The target is YsnE, a putative bacterial N-acetyltransferase; the sequence shown may be only one of its domains.

Target sequence: MNKPFTVMEVTNEKTSIDIIKQLFLEYAQSLNFSLCFQNFQKELDELPGVYSPPKGLLYLALVNGKPAGCIALKPLKDQICEMKRLYVRPEFRGLGIGKGLAIHLISRAKELGYHKMRLDTISTMKEAITLYRSLGFYEIEPYYNNPVEGAHFMEMNLIG

The binder is a 79-residue miniprotein, and the first working design is this one.

Starting binder sequence: SDMEELREFFRKALNYVRQGKLTLEQLLRLLKMMERFEEEIFRDRREGRLGDEEARRRRKRMMEEMQEEFQRFVDENDQ

In silico complex, binder last:
Amino acid sequence: MNKPFTVMEVTNEKTSIDIIKQLFLEYAQSLNFSLCFQNFQKELDELPGVYSPPKGLLYLALVNGKPAGCIALKPLKDQICEMKRLYVRPEFRGLGIGKGLAIHLISRAKELGYHKMRLDTISTMKEAITLYRSLGFYEIEPYYNNPVEGAHFMEMNLIG
Amino acid sequence: SDMEELREFFRKALNYVRQGKLTLEQLLRLLKMMERFEEEIFRDRREGRLGDEEARRRRKRMMEEMQEEFQRFVDENDQ
């Protein structure tokens, strides 16, 4: 099978972290910077931060060596993890990168021993919600106060 | 609107980073500049020290200062 993209783990190497910062900023701009800027800037300053091994994960997708997208995993309580910051640059959409990153993260979360994976998304991202349902995510009640209007909270079982 | 103007500014700045015309550190400095202005304006309005017209003038000055700093960075990088 010929894969149009590759996935690279990012830990603490400066060049890869700077690329992740750029992608996280593009992600935030696509949400009109409606996120809490203080918390977001702290997240950038501390990268890889909560996404660090052994409990966290941070991945970069590449197309012919060019950064195309990212995804992250952070731990929550009780062997639950959270998928964060799934973003694919517009010019690289349509290549299955978003789905590939999500599947890769889910597989690694299982290997790390997590029992459940959660995420939040916004209702206007209908294609993302459709993708998450196809992967086995179901809707749940909010597990934190997300000030973004229209936030959806979803979860999937990693065991079984 | 002010939010549309800000979005367009940062969309352009992010494109400049991808083109090598602006560094990531320079973009992060512009973001911190905006954050400081917005926090100060928000605080002063909530505490009743700032009316609508003065808030608009401060935001306009913020955008002018951010544009000037953006252009200064671009010019420095072009040399």

The site combines target helices carrying Asp18, Lys21, Gln22, Leu25, Glu26, Gln29, Phe37, Gln38, Phe40, Gln41, Leu44 and Asp45 with loops carrying Asn32, Phe33, Arg89 and Glu91. It is therefore a mix of greasy patches, polar amides and charges. The binder meets it with two helices. From helix 1, Arg7 packs against the target's Asn32, Phe10 against Phe33, Leu14 against Leu25, Glu26 and Gln29, and Val17 against Gln22. Arg18 forms a salt bridge with Glu91 while lying against Arg89, a like charge. From helix 2, Leu24 rests on Asp18 and Lys21, and Glu35 on Gln41.

Nothing here was measured: the structures are computer models, and each reported effect rests on a structure prediction model's own rating of the interface. Each design below is compared with the working design of that moment.

## Design 1: Arg11→Val + Leu24→Ala

Problem: One mutation shortens a long charged side chain on helix 1; the other trims a leucine at the start of helix 2. How does the pair fare?

Solution: It is strongly disfavored by the calculation, so the working design stays. Arg11 only grazes the target's Gln29, whereas Leu24 packs on Asp18 and Lys21. The model finds no trustworthy placement for the variant, so its new contacts can't be read. Alanine's smaller surface may contribute, but the two mutations are not separated.

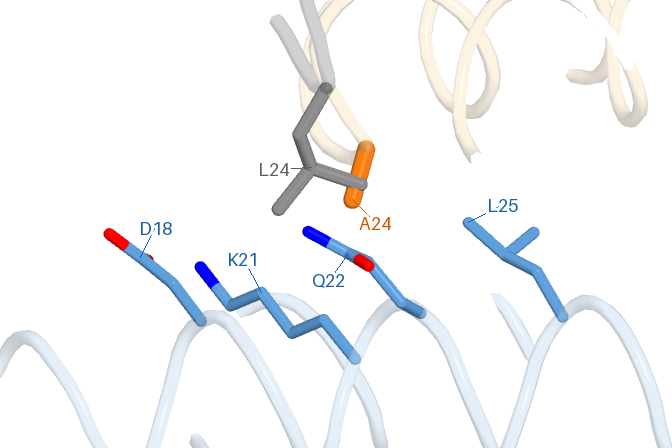
Close-up of Leu24→Ala near target residues Asp18, Lys21, Gln22 and Leu25, with the old side chain gray, the new one orange and the target blue. Throughout, dashed lines are the polar contacts of just the one model drawn; only those that persist from model to model count as bonds in the text.

## Design 2: Val17→Ala + Arg18→Val

Problem: Two neighbors near the end of helix 1 both become small and nonpolar. What does the calculation say?

Solution: The pair is strongly disfavored, and the working design is kept. Val17 packs on the target's Gln22, and Arg18 pairs with Glu91. Valine has no charge to offer Glu91, a likely part of the loss. The variant's own pose is too uncertain to interpret.

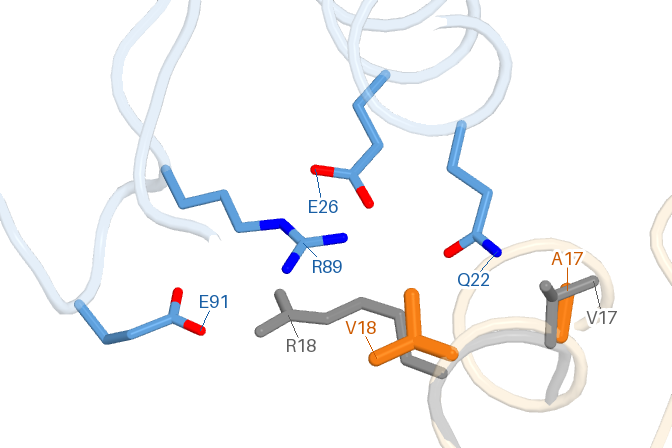
Close-up of Arg18→Val and Val17→Ala, laid onto the earlier design's pose, with target residues Gln22, Glu26, Arg89 and Glu91.

## Design 3: Arg11→Gln + Lys32→Arg

Problem: Helix 1 loses a charge at position 11, while helix 2 swaps one positive side chain for another at position 32. Does either change matter?

Solution: The calculation is indifferent, neither favoring nor disfavoring the pair, and the working design stays. Gln11 now packs on the target's Gln29, which Arg11 only brushed. Arg32 keeps Lys32's light touch on Gln41 and Asp45, and the binder's Met3 gains contact with Ser34. Such modest shifts fit a flat result.

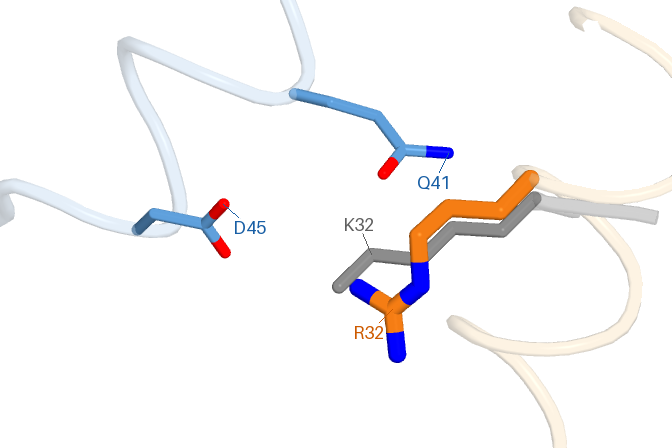
Close-up of Lys32→Arg with target residues Gln41 and Asp45.

## Design 4: Leu31→Asp + Met34→Leu

Problem: In the middle of helix 2, a leucine becomes an acid and a methionine becomes a leucine. Is this tolerated?

Solution: No, it is strongly disfavored by the calculation and not carried forward. Leu31 lightly touches the target's Leu25 and Gln41, and Met34 has no steady partner. The new pose is unreliable, but a negative charge beside Leu25 is a plausible problem, since greasy surfaces don't repay a charge for losing water.

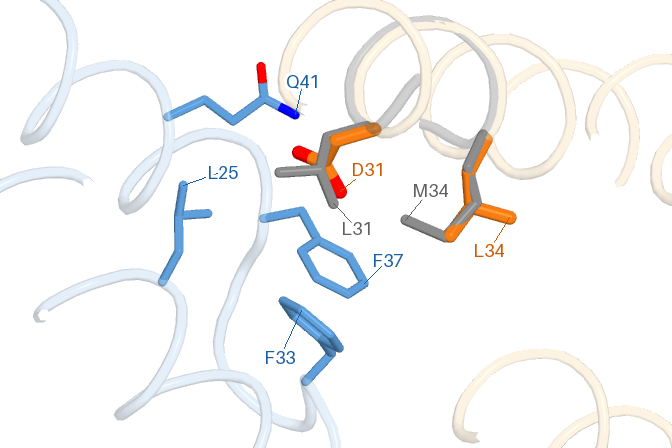
Close-up of Leu31→Asp and Met34→Leu, laid onto the earlier design's pose, with target residues Leu25, Phe33, Phe37 and Gln41.

## Design 5: Arg11→Ala + Lys32→Leu

Problem: Positions 11 and 32 change again, this time both to uncharged, nonpolar residues. Is the result still neutral?

Solution: This time the pair is disfavored, and the working design stands. Both original side chains make only slight contact, Arg11 with the target's Gln29 and Lys32 with Gln41 and Asp45. Leucine cannot complement Asp45's charge as lysine might, but without a dependable pose that remains a guess.

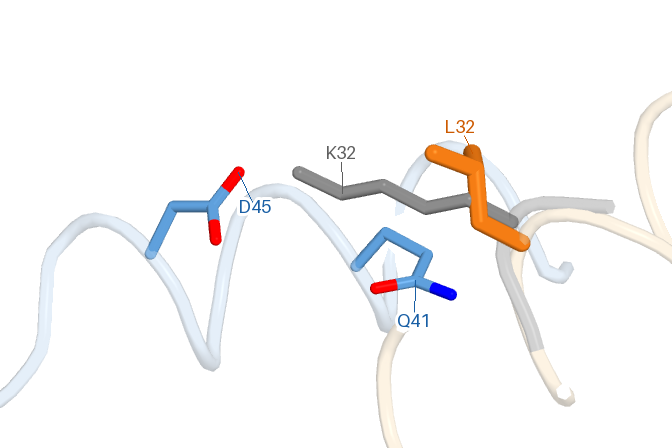
Close-up of Lys32→Leu with target residues Gln41 and Asp45.

## Design 6: Leu24→Gln + Glu35→Leu

Problem: Helix 2 exchanges character at two sites: greasy becomes polar at 24, and charged becomes greasy at 35. Does the trade pay?

Solution: The calculation strongly disfavors it, leaving the working design unchanged. Leu24 had packed on the target's Asp18 and Lys21, and Glu35 on Gln41. What replaces those contacts is unknown, because no placement is predicted with confidence. The contacts cannot say which mutation costs more.

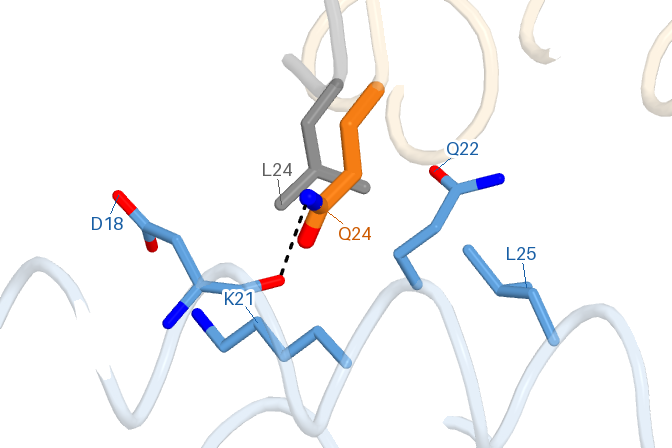
Close-up of Leu24→Gln with target residues Asp18, Lys21, Gln22 and Leu25.

## Design 7: Arg18→Gln + Lys32→Tyr

Problem: Arg18 becomes a neutral but still polar glutamine, and Lys32 an aromatic tyrosine. Can polarity stand in for charge?

Solution: The pair is strongly disfavored, so nothing is carried forward. Glutamine may still hydrogen bond, but it cannot form Arg18's salt bridge with the target's Glu91. That loss is a reasonable suspect, though Tyr32 changes too and the modelled pose is not dependable.

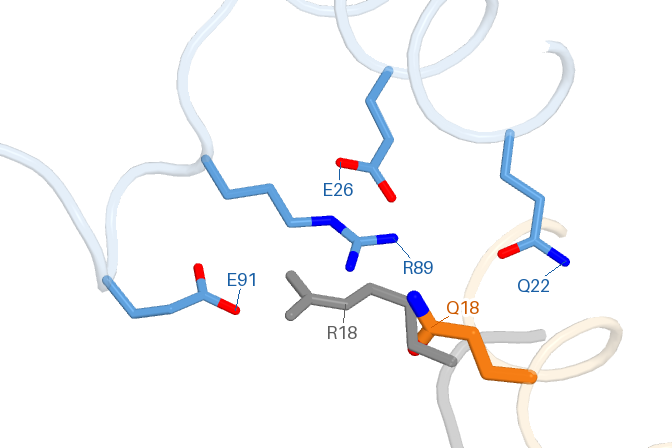
Close-up of Arg18→Gln with target residues Gln22, Glu26, Arg89 and Glu91.

## Design 8: Arg18→Gln + Glu39→Thr

Problem: The same glutamine appears at 18, now with a threonine at position 39 of helix 2. Does the new partner change the answer?

Solution: It does not: the pair is again strongly disfavored, and the working design remains. Glu39 has no steady contact with the target, which leaves the lost pairing between Arg18 and Glu91 as the likelier cause. The evidence is indirect, as this pose is also unreliable.

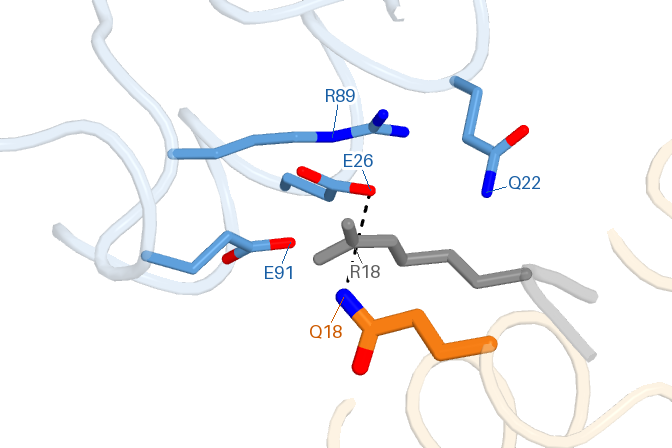
Close-up of Arg18→Gln, here from the design with Glu39→Thr, with target residues Gln22, Glu26, Arg89 and Glu91.

## Design 9: Arg18→Glu + Leu31→His

Problem: Arg18 sits near both a positive and a negative target residue. What if its charge is reversed, while Leu31 becomes histidine?

Solution: The calculation strongly disfavors this, and the working design holds. Glu18 could in principle attract the target's Arg89, but it would carry the same charge as Glu91, Arg18's old partner. His31 also gives up a greasy side chain near Leu25. No confident pose emerges to divide the blame.

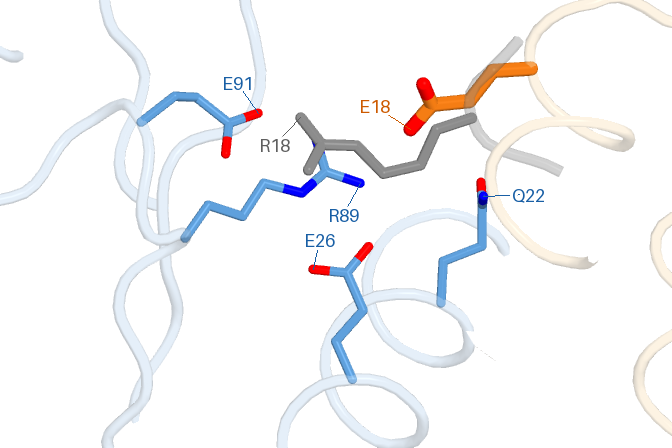
Close-up of Arg18→Glu with target residues Gln22, Glu26, Arg89 and Glu91.

## Design 10: Arg18→Asp + Lys32→Arg

Problem: A shorter acid now takes position 18, alongside the arginine already seen at 32. Can new pairings make up for the old one?

Solution: Not in this model: the pair is disfavored, and the working design stays. Asp18 of the binder does form a salt bridge with the target's Arg89 and a hydrogen bond to Gln22, and Arg32 pairs with the target's Asp45. Yet the link to Glu91 is gone, Val17 leaves Gln22, and the binder's new acid lies near Glu26, a like charge that probably offsets some of the gain.

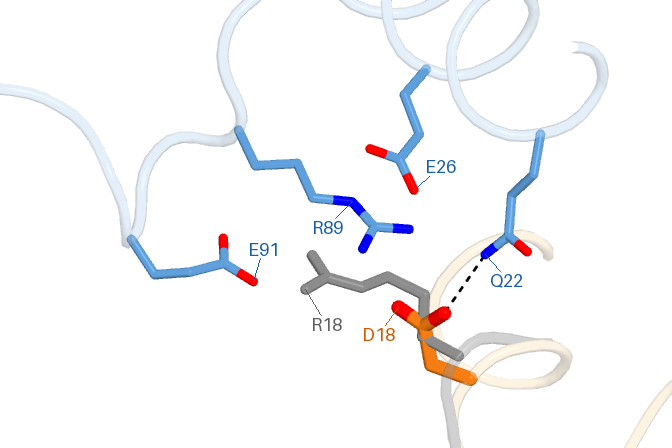
Close-up of Arg18→Asp with target residues Gln22, Glu26, Arg89 and Glu91.

## Design 11: Leu28→Asp + Met34→Ile

Problem: Helix 2 takes an acid at 28 and a branched greasy residue at 34. Where does that leave the interface?

Solution: The pair is disfavored by the calculation and is dropped. Leu28 had lightly touched the target's Leu25 and Leu44; Asp28 instead sits near Asp45, and two negative charges repel. Ile34 gains packing on Phe37, while Val17 loses Gln22. The new greasy contact evidently doesn't rescue the design.

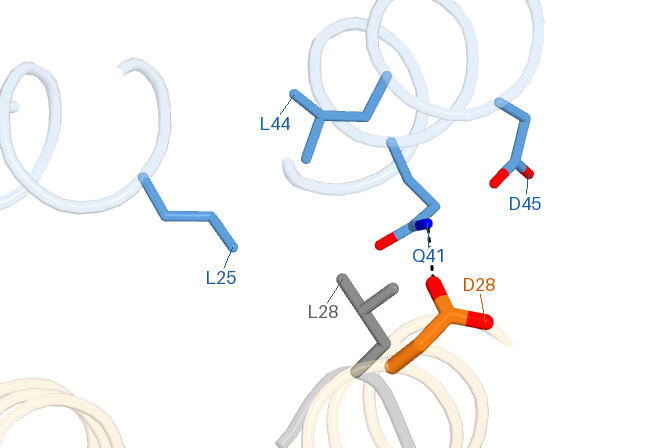
Close-up of Leu28→Asp with target residues Leu25, Gln41, Leu44 and Asp45.

## Design 12: Leu31→Phe + Glu35→Ser

Problem: On helix 2, a leucine grows into an aromatic ring, and one turn later a glutamate shrinks to serine. What follows?

Solution: The pair is strongly favored by the calculation and becomes the working design. Leu31 barely reached the target's Leu25 and Gln41; Phe31 packs on both, plus Phe33, Phe37 and Phe40. Ser35 keeps only light contacts, with Phe37, Gln38 and Gln41. A broad aromatic side chain suits this greasy cluster, a likely reason for the gain, though Ser35's share is not isolated.

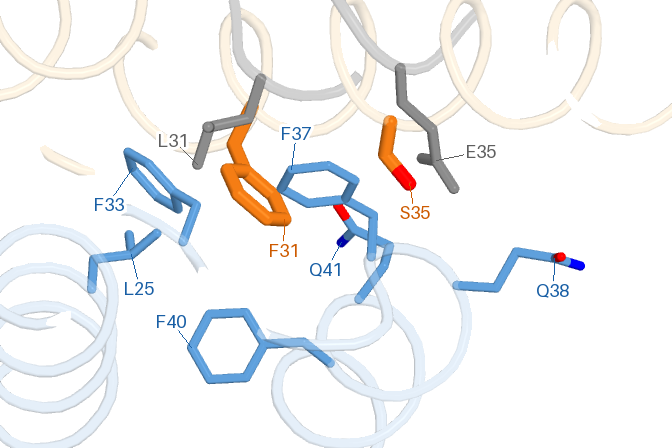
Close-up of Leu31→Phe and Glu35→Ser with target residues Leu25, Phe33, Phe37, Gln38, Phe40 and Gln41.

## Design 13: Gln19→Glu + Leu27→Gln

Problem: Starting now from the design with Phe31 and Ser35, Gln19 becomes charged and Leu27 becomes polar. Does the interface notice?

Solution: The calculation sees essentially no difference, so the working design is kept. Residue 19 has no steady contact before or after. Gln27 only grazes the target's Leu25, where Leu27 packed. Nearby, Arg7 trades its bonds to Gln29 and Asn32 for one to the backbone of Phe33, and Phe10 adds Leu25 and Ala28. These gains may balance the losses.

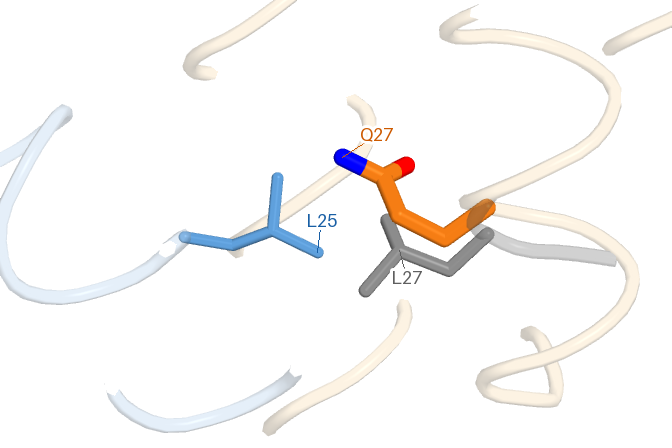
Close-up of Leu27→Gln with target residue Leu25.

## Design 14: Asp2→Phe + Leu14→Ala

Problem: An aromatic residue arrives near the start of helix 1, while a leucine in its middle is cut back. Which way does this go?

Solution: It is strongly disfavored, and the working design stays. Leu14 had packed on the target's Leu25, Glu26 and Gln29; Ala14 just grazes Gln22. Position 2 touches nothing steadily in either design. The lost packing at 14 is therefore the natural suspect, though not a proven one.

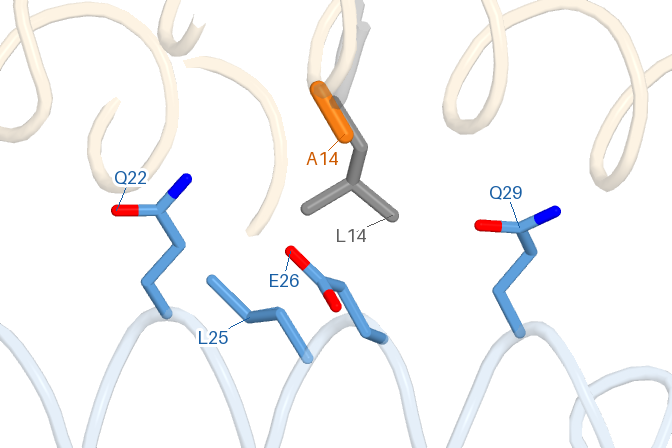
Close-up of Leu14→Ala with target residues Gln22, Leu25, Glu26 and Gln29.

## Design 15: Val17→Pro + Glu38→Met

Problem: A proline enters helix 1 at position 17, and Glu38 on helix 2 becomes methionine. Can the helices absorb both?

Solution: The pair is disfavored, and neither mutation is kept. Met38 still packs on the target's Phe37, as Glu38 did, but Pro17 loses Val17's slight touch on Gln22, and Glu39 loses its hydrogen bond to Gln38. Proline commonly disrupts helices, which may matter more than the small change in contact.

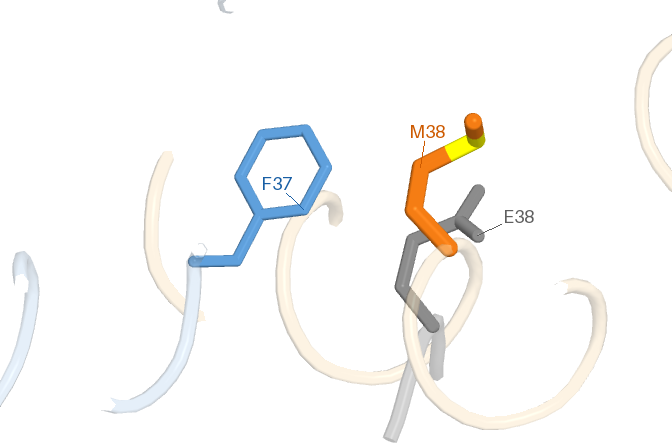
Close-up of Glu38→Met with target residue Phe37.

## Design 16: Leu24→Pro + Leu28→Ile

Problem: Proline now appears at 24, near the start of helix 2, with a subtle leucine-to-isoleucine change at 28. How is it rated?

Solution: The calculation strongly disfavors the pair, and the working design is unchanged. Pro24 keeps the target's Asp18 but loses Gln22. Ile28 actually packs better on Lys21 and Leu25, and Val17 regains Gln22. Contacts alone thus don't explain so large a drop; proline's poor fit within a helix might.

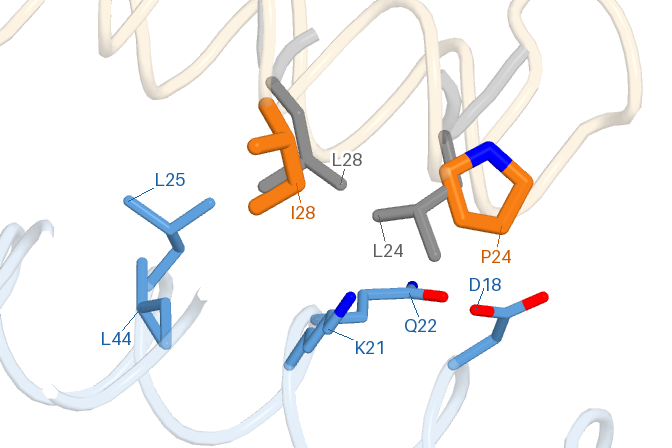
Close-up of Leu28→Ile and Leu24→Pro with target residues Asp18, Lys21, Gln22, Leu25 and Leu44.

## Design 17: Arg11→His + Arg18→Trp

Problem: Both helix 1 arginines give way to ring-bearing side chains. Can added contact replace the charge?

Solution: The pair is strongly disfavored, so the arginines stay. His11 gains hydrogen bonds to the target's Gln29 and Asn32 and packs on Phe33. Trp18, however, lies on Glu26 and Gln29, abandoning Arg89 and the salt bridge with Glu91. Losing that charge pairing plausibly outweighs the extra contact.

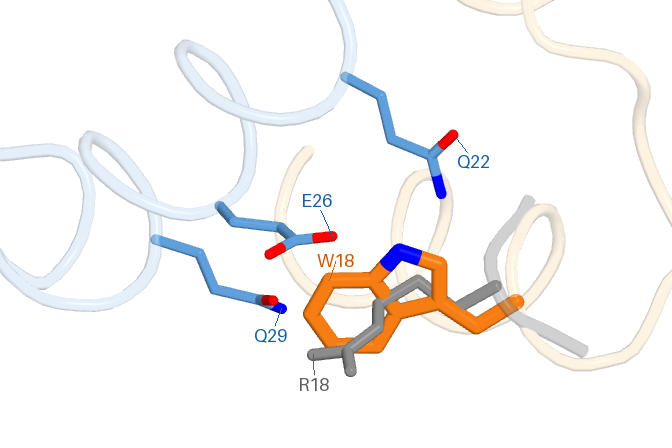
Close-up of Arg18→Trp, with the old binder laid onto the new pose, and target residues Gln22, Glu26 and Gln29.

## Design 18: Phe31→Trp + Glu38→Pro

Problem: If one ring fits at 31, might a larger one fit too? Here tryptophan is tested together with proline at 38.

Solution: The pair is disfavored, and Phe31 remains. Trp31 keeps all of Phe31's contacts and adds the target's Leu35, so lost packing at 31 is not the explanation. Pro38, by contrast, gives up Phe37, and Glu39 loses its bond to Gln38. Proline's strain on the helix is a reasonable suspect, leaving tryptophan itself unjudged.

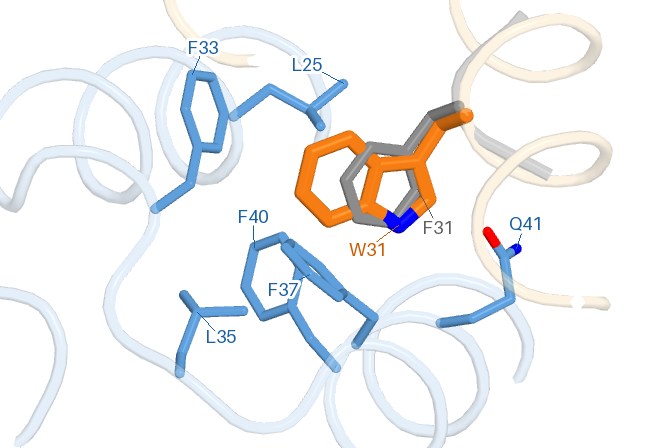
Close-up of Phe31→Trp with target residues Leu25, Phe33, Leu35, Phe37, Phe40 and Gln41.

## Design 19: Asp2→Phe + Phe42→Gln

Problem: Phenylalanine returns at position 2, while a phenylalanine on helix 2 becomes glutamine. Neither original residue steadily touches the target. Can the pair matter?

Solution: It is plainly favored by the calculation and becomes the working design. Neither new side chain makes steady contact either, so the interface doesn't explain the gain, and the two mutations cannot be told apart.

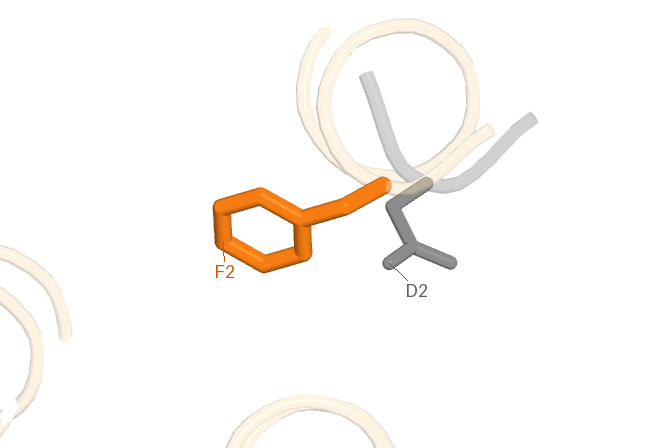
Close-up of Asp2→Phe, where no target residue is close enough to be drawn.

## The final design and its lessons

This last working design is the best overall, and strongly favored over the start. It carries Asp2→Phe, Leu31→Phe, Glu35→Ser and Phe42→Gln.

Final binder sequence: SFMEELREFFRKALNYVRQGKLTLEQLLRLFKMMSRFEEEIQRDRREGRLGDEEARRRRKRMMEEMQEEFQRFVDENDQ

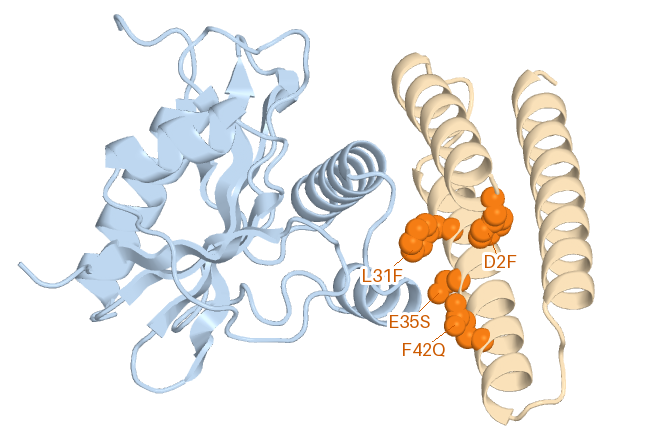
The whole final complex, target pale blue and binder pale orange, with the side chains that differ from the start as orange spheres.

The predictions favor a binder that fills the target's greasy patch around Leu25, Phe33, Phe37 and Phe40. Position 31 is central: it wants a broad, nonpolar side chain, and phenylalanine serves in the best design. Both designs with a polar or charged residue there fare badly, though each carries a second mutation. Leucines at 14 and 24 also look worth keeping, since every design replacing either is strongly disfavored, again always with a partner.

At the charged edge, position 18 wants arginine, facing the target's Glu91. Neutral, acidic and aromatic replacements all accompany losses, even when they find new contacts. Position 11 is more forgiving, as glutamine appears in a neutral design, and position 32 accepts arginine in that same design. Leu27 also tolerates a polar swap, at least alongside Gln19→Glu.

What the predictions advise against is an acid near the target's Asp45 or Glu26, a charge pushed toward Leu25, and proline within either helix; all three designs with proline are disfavored. Finally, the gain from positions 2 and 42 is a reminder that contacts don't account for everything, and that only testing mutations singly would show which one matters.